The starting design is an antibody Fv, made of a VH and a VL domain, set against a 2Fe-2S iron-sulfur cluster-binding protein from an unclassified Microbulbifer. All structures and binding outcomes here come from computation, not experiment.

Target sequence: MEIQVKTREGESQSIEVESGSNLMQVLSEDFDVAGTCGGSASCGTCHIYLNATWTQILGEQTEDESYMLEALADMVEVRPGSRLACQITLCEEHCGLQLELAPEV

Starting design: VH: QVQLQQSGAELVRPGTSVKVSCKASGYTSDKYFMQWIKQRPGQGLEWIGVIYFYSGKSDYNANFKGKATLTADKSSSIVYMQLSSLTSDDSAVYFCARPKDHTESYLDYWGQGTTLTVSS VL: DVVMTQTPLSLPVSLGDQASISCSSSQSENPYLLFPDYHWYLQKPGQSPKLLIYKVSNRASGVPDRFSGSGSGTYFTLKISRVEAEDLGVYFCSQSDGYRNTFGGGTKLEIK

Structure prediction before any mutation:
């Protein structure tokens, strides 16, 4: 399946991904995204932005995710479409997913 | 060639509901988005919402939350839009539309429109 | 929410004239705006809208080269180098982001 990633430089790329993959791991292979997220504030590089439609389709943030995003808000813009990629497991209904990498902290 | 065929014109009373259909043909995949657009007489175009046909999940313009409900029937390749609690403000032509490429949002394919008249 | 402001509302022309239609976006107020793109549609009387220009400057299939689009940031322009009778109708700009669309108010291109 394909997803569309907008880099921090504003460049859009389509990448091929497998259903069942962890989104942070996928992004770490092709982009400058840290491959490790232990559920701590260290997930600053796995922070992504979603548009309104994909925010609805992917569903709600977990409580841990919301807490971590709140902690990041002091260092980077957090939007209603903010997610942590480590919390997203890709499946077939995510075909065509559109995301932007958030600024590094 | 992709074609979008909508159901016929509707004349309905205020306070009722109506269901408009949009049948898609010529598609090779069920992984596509269908958008709905309202056009009141002599006025512009207003985006109502979108449904992902594969999952049945949808997103709405805030002005249409509670007014419009989008559903999909995978066995027939039909997308439905239900409008509830109808008033004269709902009198309009309604279009279904979608991109040629499912990853894009510009609208290549449009249905012929369904005219809804809510008589007072 | 995004607001698309389109000018002029009415554009009377003679056949063969050059025509220009402008559109601007209030994109800074949308917290979800991510992949903004800008498009132009033509709606002839009694018909569905038809895509003319996608992603600012790309002509849709079958659209004559007398149509051109340009712009950057939040300001976009559609130009018709030599207006023909078949070009008359209402032109709409739009901003899309993902599968959401916002349309401008329309510009009626008419004779005289």
């Amino acid at each position: 399946m394909e997803i569309q990633v907008k880099t921090r430089e504003g460049e859009s790329q389509s990448i091929e991904v497998e259903s069942g993959s962890n989104l942070m791991q996928v992004l770490s292979e092709d982009f400058d995204v840290a491959g490790t997220c232990g559920g701590s504030a260290s997930c600053g590089t796995c922070h992504i932005y979603l548009n309104a439609t994909w925010t609805q389709i992917l569903g709600e943030q977990t409580e841990d995710e919301s807490y971590m995003l709140e902690a990041l808000a002091d260092m980077v813009e957090v939007r209603p479409g903010s997610r942590l990629a480590c919390q997203i497991t890709l499946c077939e209904e995510h075909c065509g997913l559109q995301l932007e990498l958030a600024p590094e902290v | 060639q992709v074609q979008l065929q909508q159901s016929g014109a509707e004349l309905v009373r205020p306070g009722t509901s109506v269901k408009v259909s949009c049948k898609a043909s010529g598609y090779t995949s069920d992984k596509y988005f269908m958008q709905w657009i309202k056009q009141r007489p002599g006025q512009g175009l207003e985006w109502i919402g979108v449904i992902y046909f594969y999952s049945g999940k949808s997103d709405y313009n805030a002005n249409f939350k509670g007014k419009a409900t989008l559903t999909a029937d995978k066995s027939s390749s039909i997308v439905y839009m239900q409008l509830s609690s109808l008033t004269s403000d709902d009198s309009a032509v309604y279009f279904c539309a979608r991109p040629k490429d499912h990853t894009e949002s510009y609208l290549d394919y449009w249905g012929q429109g369904t005219t809804l008249t809510v008589s007072s | 929410d995004v607001v698309m402001t389109q000018t002029p509302l009415s554009l009377p022309v003679s056949l063969g004239d050059q025509a220009s239609i402008s559109c601007s976006s209030s994109q800074s107020e949308n917290p979800y705006l991510l992949f903004p793109d800008y498009h132009w549609y033509l709606q002839k009387p009694g018909q569905s809208p038809k895509l003319l220009i996608y992603k600012v400057s790309n002509r849709a299939s079958g659209v004559p080269d007398r149509f051109s689009g340009s712009g950057s940031g939040t300001y976009f322009t559609l130009k018709i180098s030599r207006v023909e009778a078949e070009d008359l109708g209402v032109y709409f700009c739009s901003q899309s982001d993902g599968y959401r669309n916002t349309f401008g108010g329309g510009t009626k291109l008419e004779i005289k």

Numbering runs sequentially along each chain. Binder residues carry a VH or VL label, and unlabelled residues belong to the target.

VH sits against two short helical stretches. VH F33 packs on W54 and I57, VH D59 meets T53 and Q56, and VH K31 and VH K57 form salt bridges with E92 and E93, respectively. The first VL loop spreads over neighbouring strands and loops, from K6 to P80. Each variant is compared with the incumbent, the best design so far.

## VH 58

What does S to T at position 58 of VH do? Predicted binding is essentially unchanged, and the incumbent stays. Both side chains only graze Q56, so the added methyl group probably has little to act on.

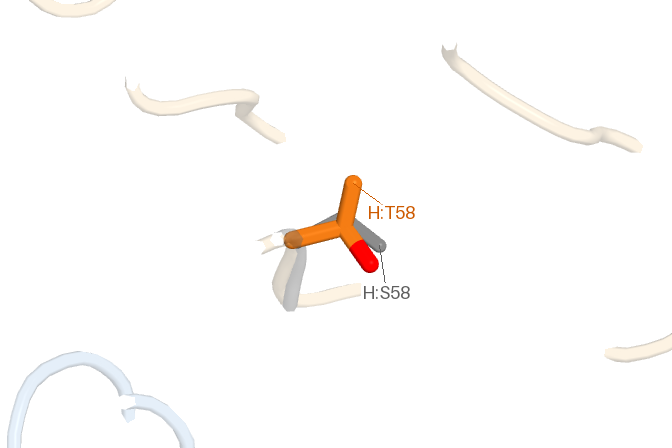
S to T at VH 58, with no target residue near enough to draw; close-ups show old side chains in gray, new ones in orange and the target in blue. These views use one predicted model apiece and draw its polar contacts as dashes; some don't hold up in repeat predictions, and the text doesn't count them.

## VH 52

How does Y to N at position 52 of VH fare? It ranks higher and becomes the incumbent. The tyrosine packs on E93, whereas the smaller asparagine just brushes it, and VL Y32 also loses some packing. These contacts do not explain the gain.

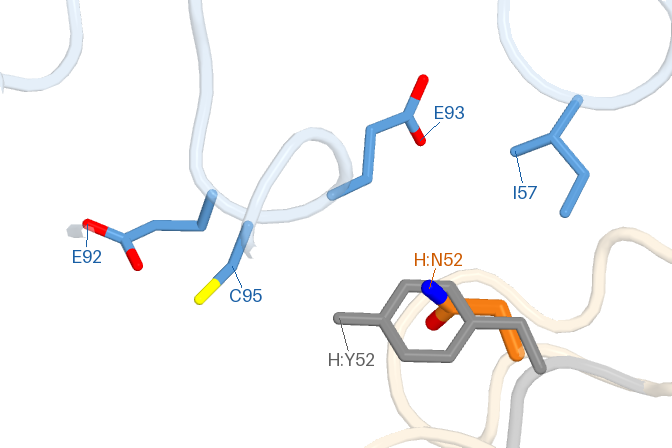
Y to N at VH 52, with I57, E92, E93 and C95.

## VH 33

What follows from F to V at position 33 of VH? The variant scores far below the incumbent. The phenylalanine packs on W54 and I57, but with valine no reliable pose emerges. Valine is hydrophobic too, yet probably too short to reach this patch.

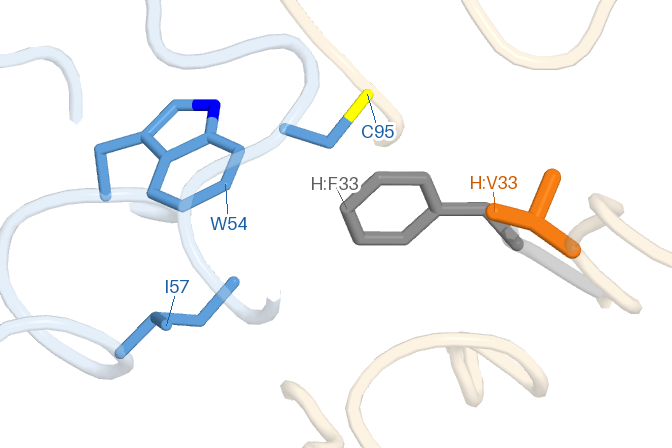
F to V at VH 33, with W54, I57 and C95.

## VH 102 and VL 32

What about H to N at position 102 of VH, together with Y to R at position 32 of VL? The pair ranks worse and is dropped. VH 102 gives up a hydrogen bond to E2 for a glancing contact with G96. VL 32 stops packing on A52 and P80 and brings a positive charge near R79. Repulsion is plausible, but this variant cannot separate the edits.

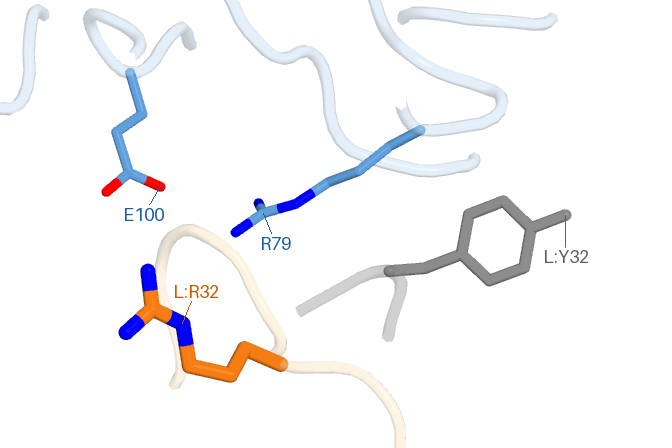
Y to R at VL 32, with R79 and E100, the old binder laid onto the new pose.

## VH 102

And H to N at position 102 of VH alone? Predicted binding is improved, and the edit is kept, which points to the arginine as the previous variant's problem. The asparagine loses the bond to E2 and lightly touches C95 and G96. Meanwhile VH K31 packs on E92 and VH N52 bonds to the E93 backbone. Closer seating there may outweigh both the lost bond and the new proximity of VH D101 to the like-charged E2.

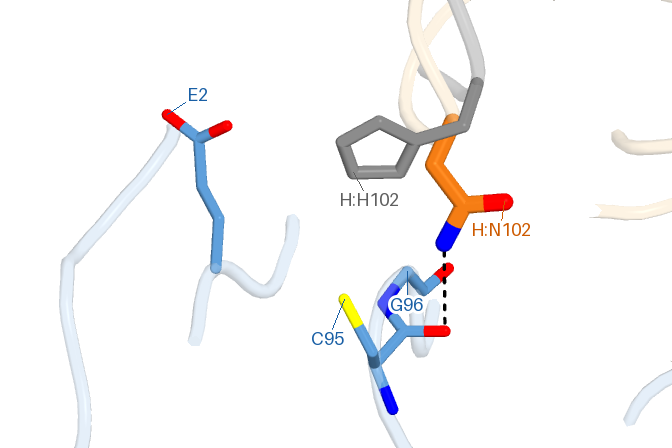
H to N at VH 102, with E2, C95 and G96.

## VL 31 and VL 99

What happens with P to A at position 31 and Y to G at position 99, both in VL? The variant outperforms the incumbent in silico and replaces it. VL 31 loses a faint contact with R79. At VL 99, the tyrosine's packing on T53 and W54 and its bond to the G96 backbone give way to a hydrogen bond from the glycine's backbone to T53.

VL D97 now bonds to N51, VH F33 reaches T53, and VH D101 is no longer close to E2. Removing the ring may let the loop settle closer, though neither edit can be credited alone.

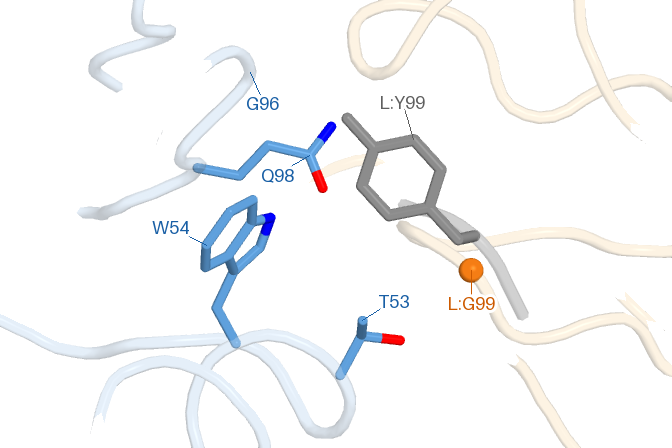
Y to G at VL 99, with T53, W54, G96 and Q98.

## VH 55 and VH 57

How do S to T at position 55 and K to Y at position 57 of VH fare together? They rank far lower. The serine packs on E93, while the lysine packs on I57 and pairs with E93. Both replacements contact Q56 instead, the pose shifts, and VH K31 loses its salt bridge to E92. Losing the charge pairing is a likely cause, although the edits are not separated.

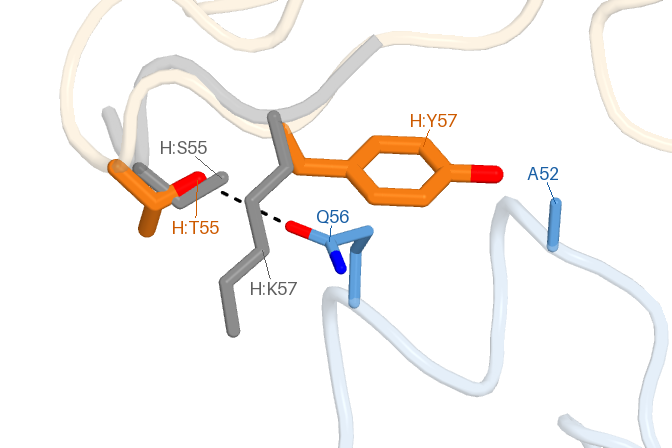
S to T at VH 55 and K to Y at VH 57, with A52 and Q56, the old binder laid onto the new pose.

## VL 97

What comes of D to Q at position 97 of VL? Predicted binding is sharply reduced. The aspartate packs against N51 and hydrogen-bonds to it, while the glutamine variant has no dependable pose. That contact may need a short, charged acceptor.

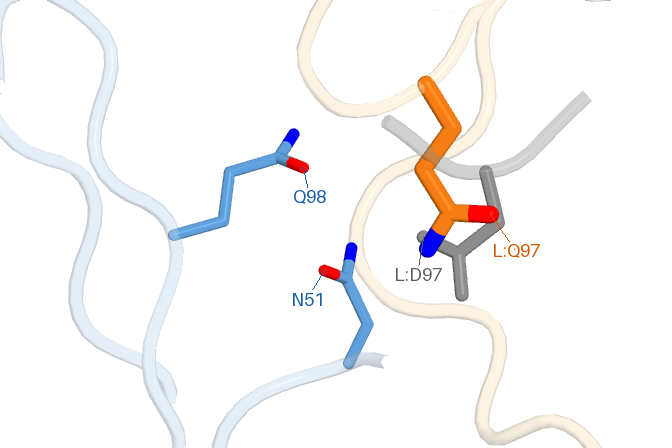
D to Q at VL 97, with N51 and Q98.

## VL 98

Where does G to S at position 98 of VL land? It scores far below the incumbent. The glycine bonds to Q98 through its backbone. Serine bonds to both N51 and Q98, but VH F33 loses T53 and VH N102 loses a hydrogen bond the incumbent makes to the C95 backbone. Even a small side chain may disturb the wider fit.

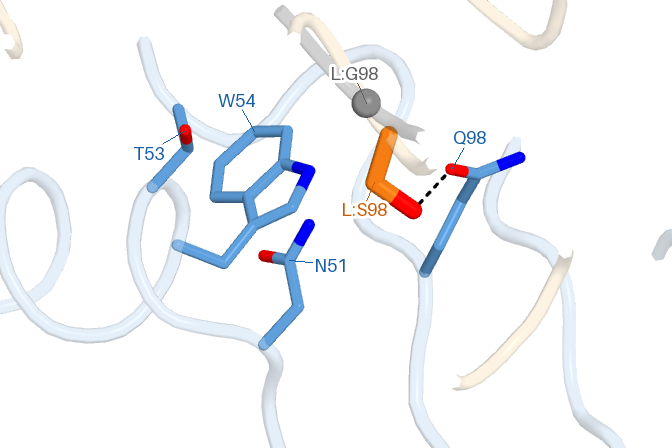
G to S at VL 98, with N51, T53, W54 and Q98.

## VL 35

What does F to N at position 35 of VL bring? The variant ranks much worse. The ring lies across the strand residues Q4, K6, S12 and Q98, whereas asparagine offers only a hydrogen bond to S12. Broad packing seems to matter more on this surface than polar pairing.

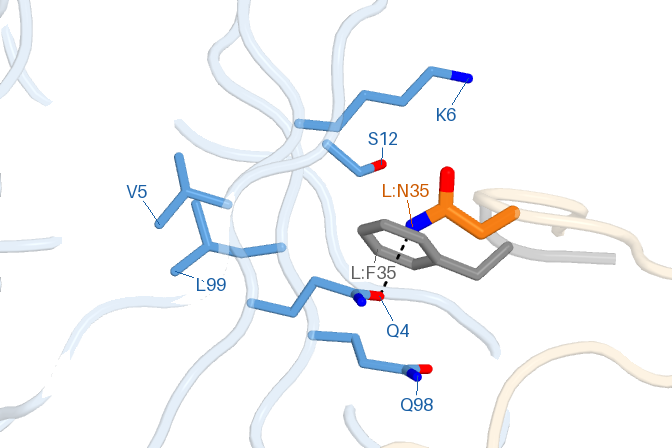
F to N at VL 35, with Q4, K6, S12 and Q98.

## VH 59 and VL 97

What if D to G at position 59 of VH joins D to T at position 97 of VL? The pair underperforms badly in silico. The VH aspartate packs on T53 and Q56, and the VL aspartate bonds to N51. With both replaced, the pose is uncertain, and either edit could be responsible.

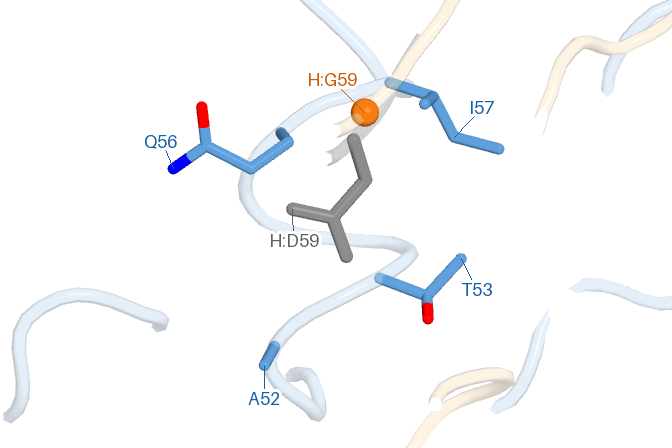
D to G at VH 59, with T53 and Q56, the variant laid onto the earlier pose.

## VL 32

How does Y to R at position 32 of VL do by itself? It ranks far lower. The incumbent's tyrosine packs on R79 and P80, while arginine finds no lasting contact. As in the earlier pairing, a positive side chain appears ill suited to the neighbourhood of R79.

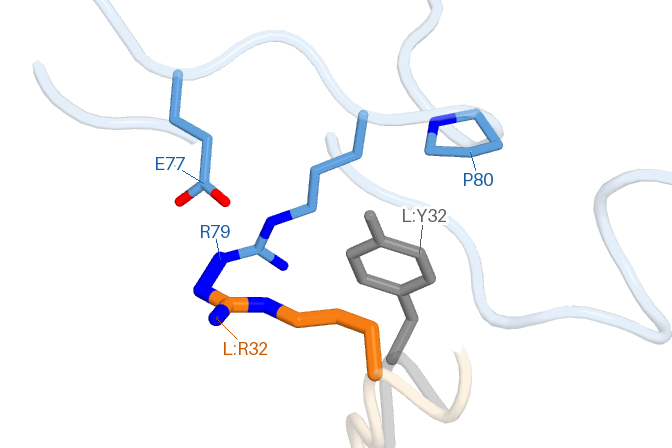
Y to R at VL 32, with E77, R79 and P80.

## VL 35 again

What about F to L at position 35 of VL? Predicted binding is greatly reduced. Leucine keeps Q4, K6 and Q98 but misses S12, and VH F33, VH N102 and VL Y32 each lose contact with part of the target. Taken with the asparagine result, this suggests the site wants a broad, flat ring, beyond simple hydrophobicity.

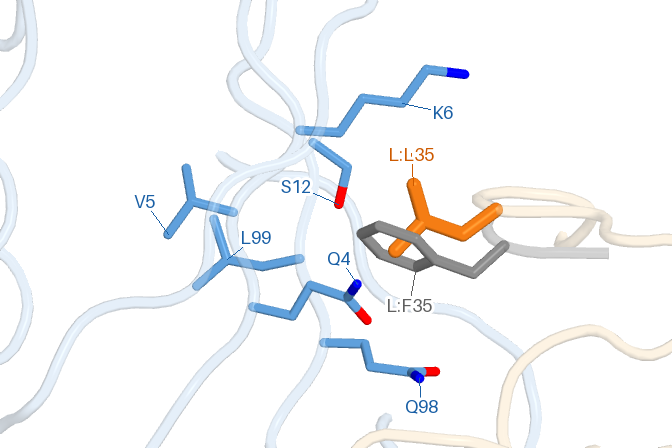
F to L at VL 35, with Q4, K6, S12 and Q98.

## VL 34

What is the effect of L to I at position 34 of VL? The variant ranks about level, so the incumbent stays. Isoleucine keeps the backbone bond to K6 and the packing on L50, N51 and E100, exchanging L99 for Y49. Either branched shape seems to fit.

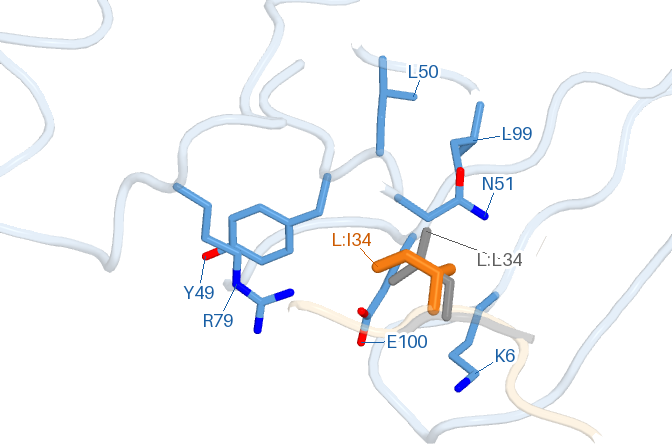
L to I at VL 34, with K6, Y49, L50, N51, L99 and E100.

## VH 55

How does S to K at position 55 of VH turn out? It scores far below the incumbent. Like the serine, the lysine packs on E93, and it adds a salt bridge there. However, VH K57 loses its own bridge to E93, and VH Y54 comes off E92. The lysines may be competing for the same carboxylate.

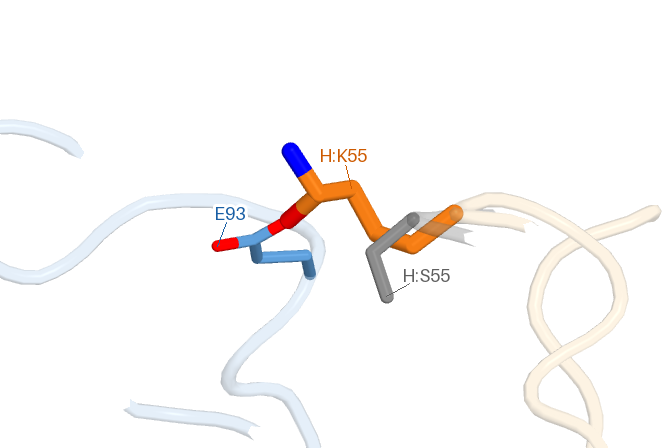
S to K at VH 55, with E93.

## VH 33 again

What does F to T at position 33 of VH do? It ranks far worse. Threonine makes no stable contact where the ring covers T53, W54 and I57, and the bonds from VH N52 and VH N102 to the target backbone disappear. As with valine, a short side chain apparently cannot fill the space.

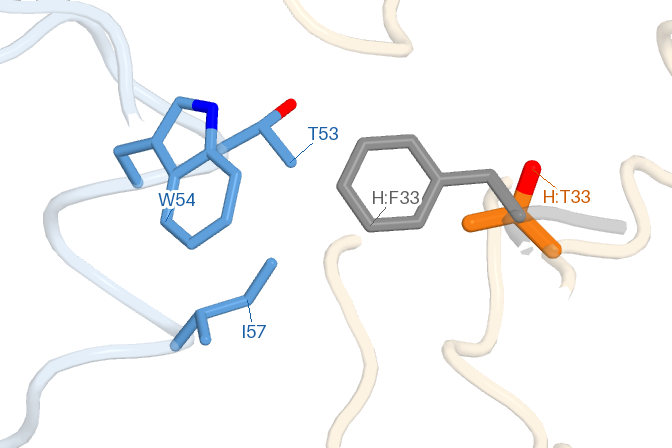
F to T at VH 33, with T53, W54 and I57.

## VH 59

What follows from D to T at position 59 of VH? The variant heavily underperforms in silico. The aspartate rests on T53 and Q56, and threonine leaves no trustworthy pose. Aspartate's shape or charge may suit this polar helix surface, but the contacts do not say which.

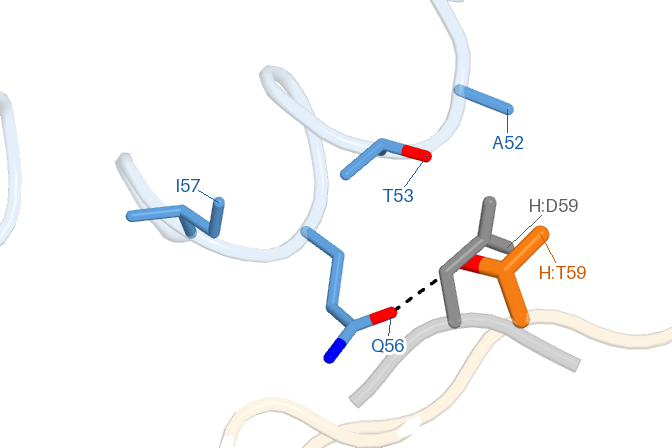
D to T at VH 59, with A52, T53, Q56 and I57.

## What the target wants

The best design carries Y to N at position 52 and H to N at position 102 of VH, plus P to A at position 31 and Y to G at position 99 of VL. It ranks far above the start, with a confidently predicted interface.

Final design: VH: QVQLQQSGAELVRPGTSVKVSCKASGYTSDKYFMQWIKQRPGQGLEWIGVINFYSGKSDYNANFKGKATLTADKSSSIVYMQLSSLTSDDSAVYFCARPKDNTESYLDYWGQGTTLTVSS VL: DVVMTQTPLSLPVSLGDQASISCSSSQSENAYLLFPDYHWYLQKPGQSPKLLIYKVSNRASGVPDRFSGSGSGTYFTLKISRVEAEDLGVYFCSQSDGGRNTFGGGTKLEIK

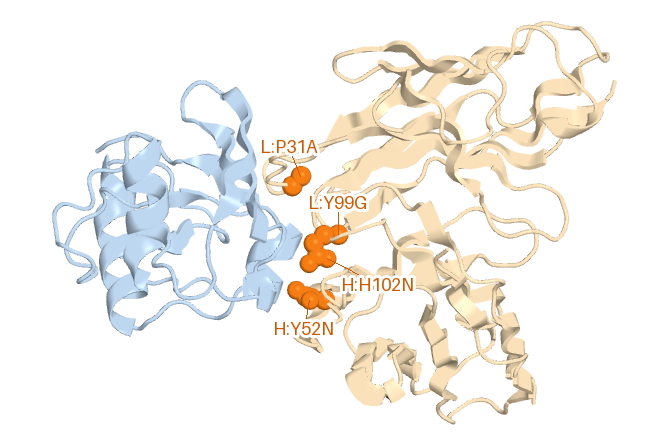
The whole final complex, with the target in pale blue, the binder in pale orange and side chains that differ from the start as orange spheres.

The predictions favor aromatic rings at VH 33 over W54 and I57, at VL 35 across the strands, and at VL 32 against R79 and P80. VL 34 accepts leucine or isoleucine. Around E92 and E93, they favor keeping the lysines at VH 31 and VH 57, with a small serine at VH 55.

Compact polar residues are preferred elsewhere: asparagines at VH 52 and VH 102 bond to the target backbone, and aspartates at VH 59 and VL 97 meet T53 and N51, respectively. Glycines at VL 98 and VL 99 bond through their own backbones, though the latter is tested only alongside the VL 31 edit.

The predictions argue against shrinking the phenylalanines, replacing those aspartates, adding a side chain at VL 98, placing positive charge near R79 or crowding E93 with another lysine. A new hydrogen bond or salt bridge can come with a much lower rank when existing contacts are lost along the way.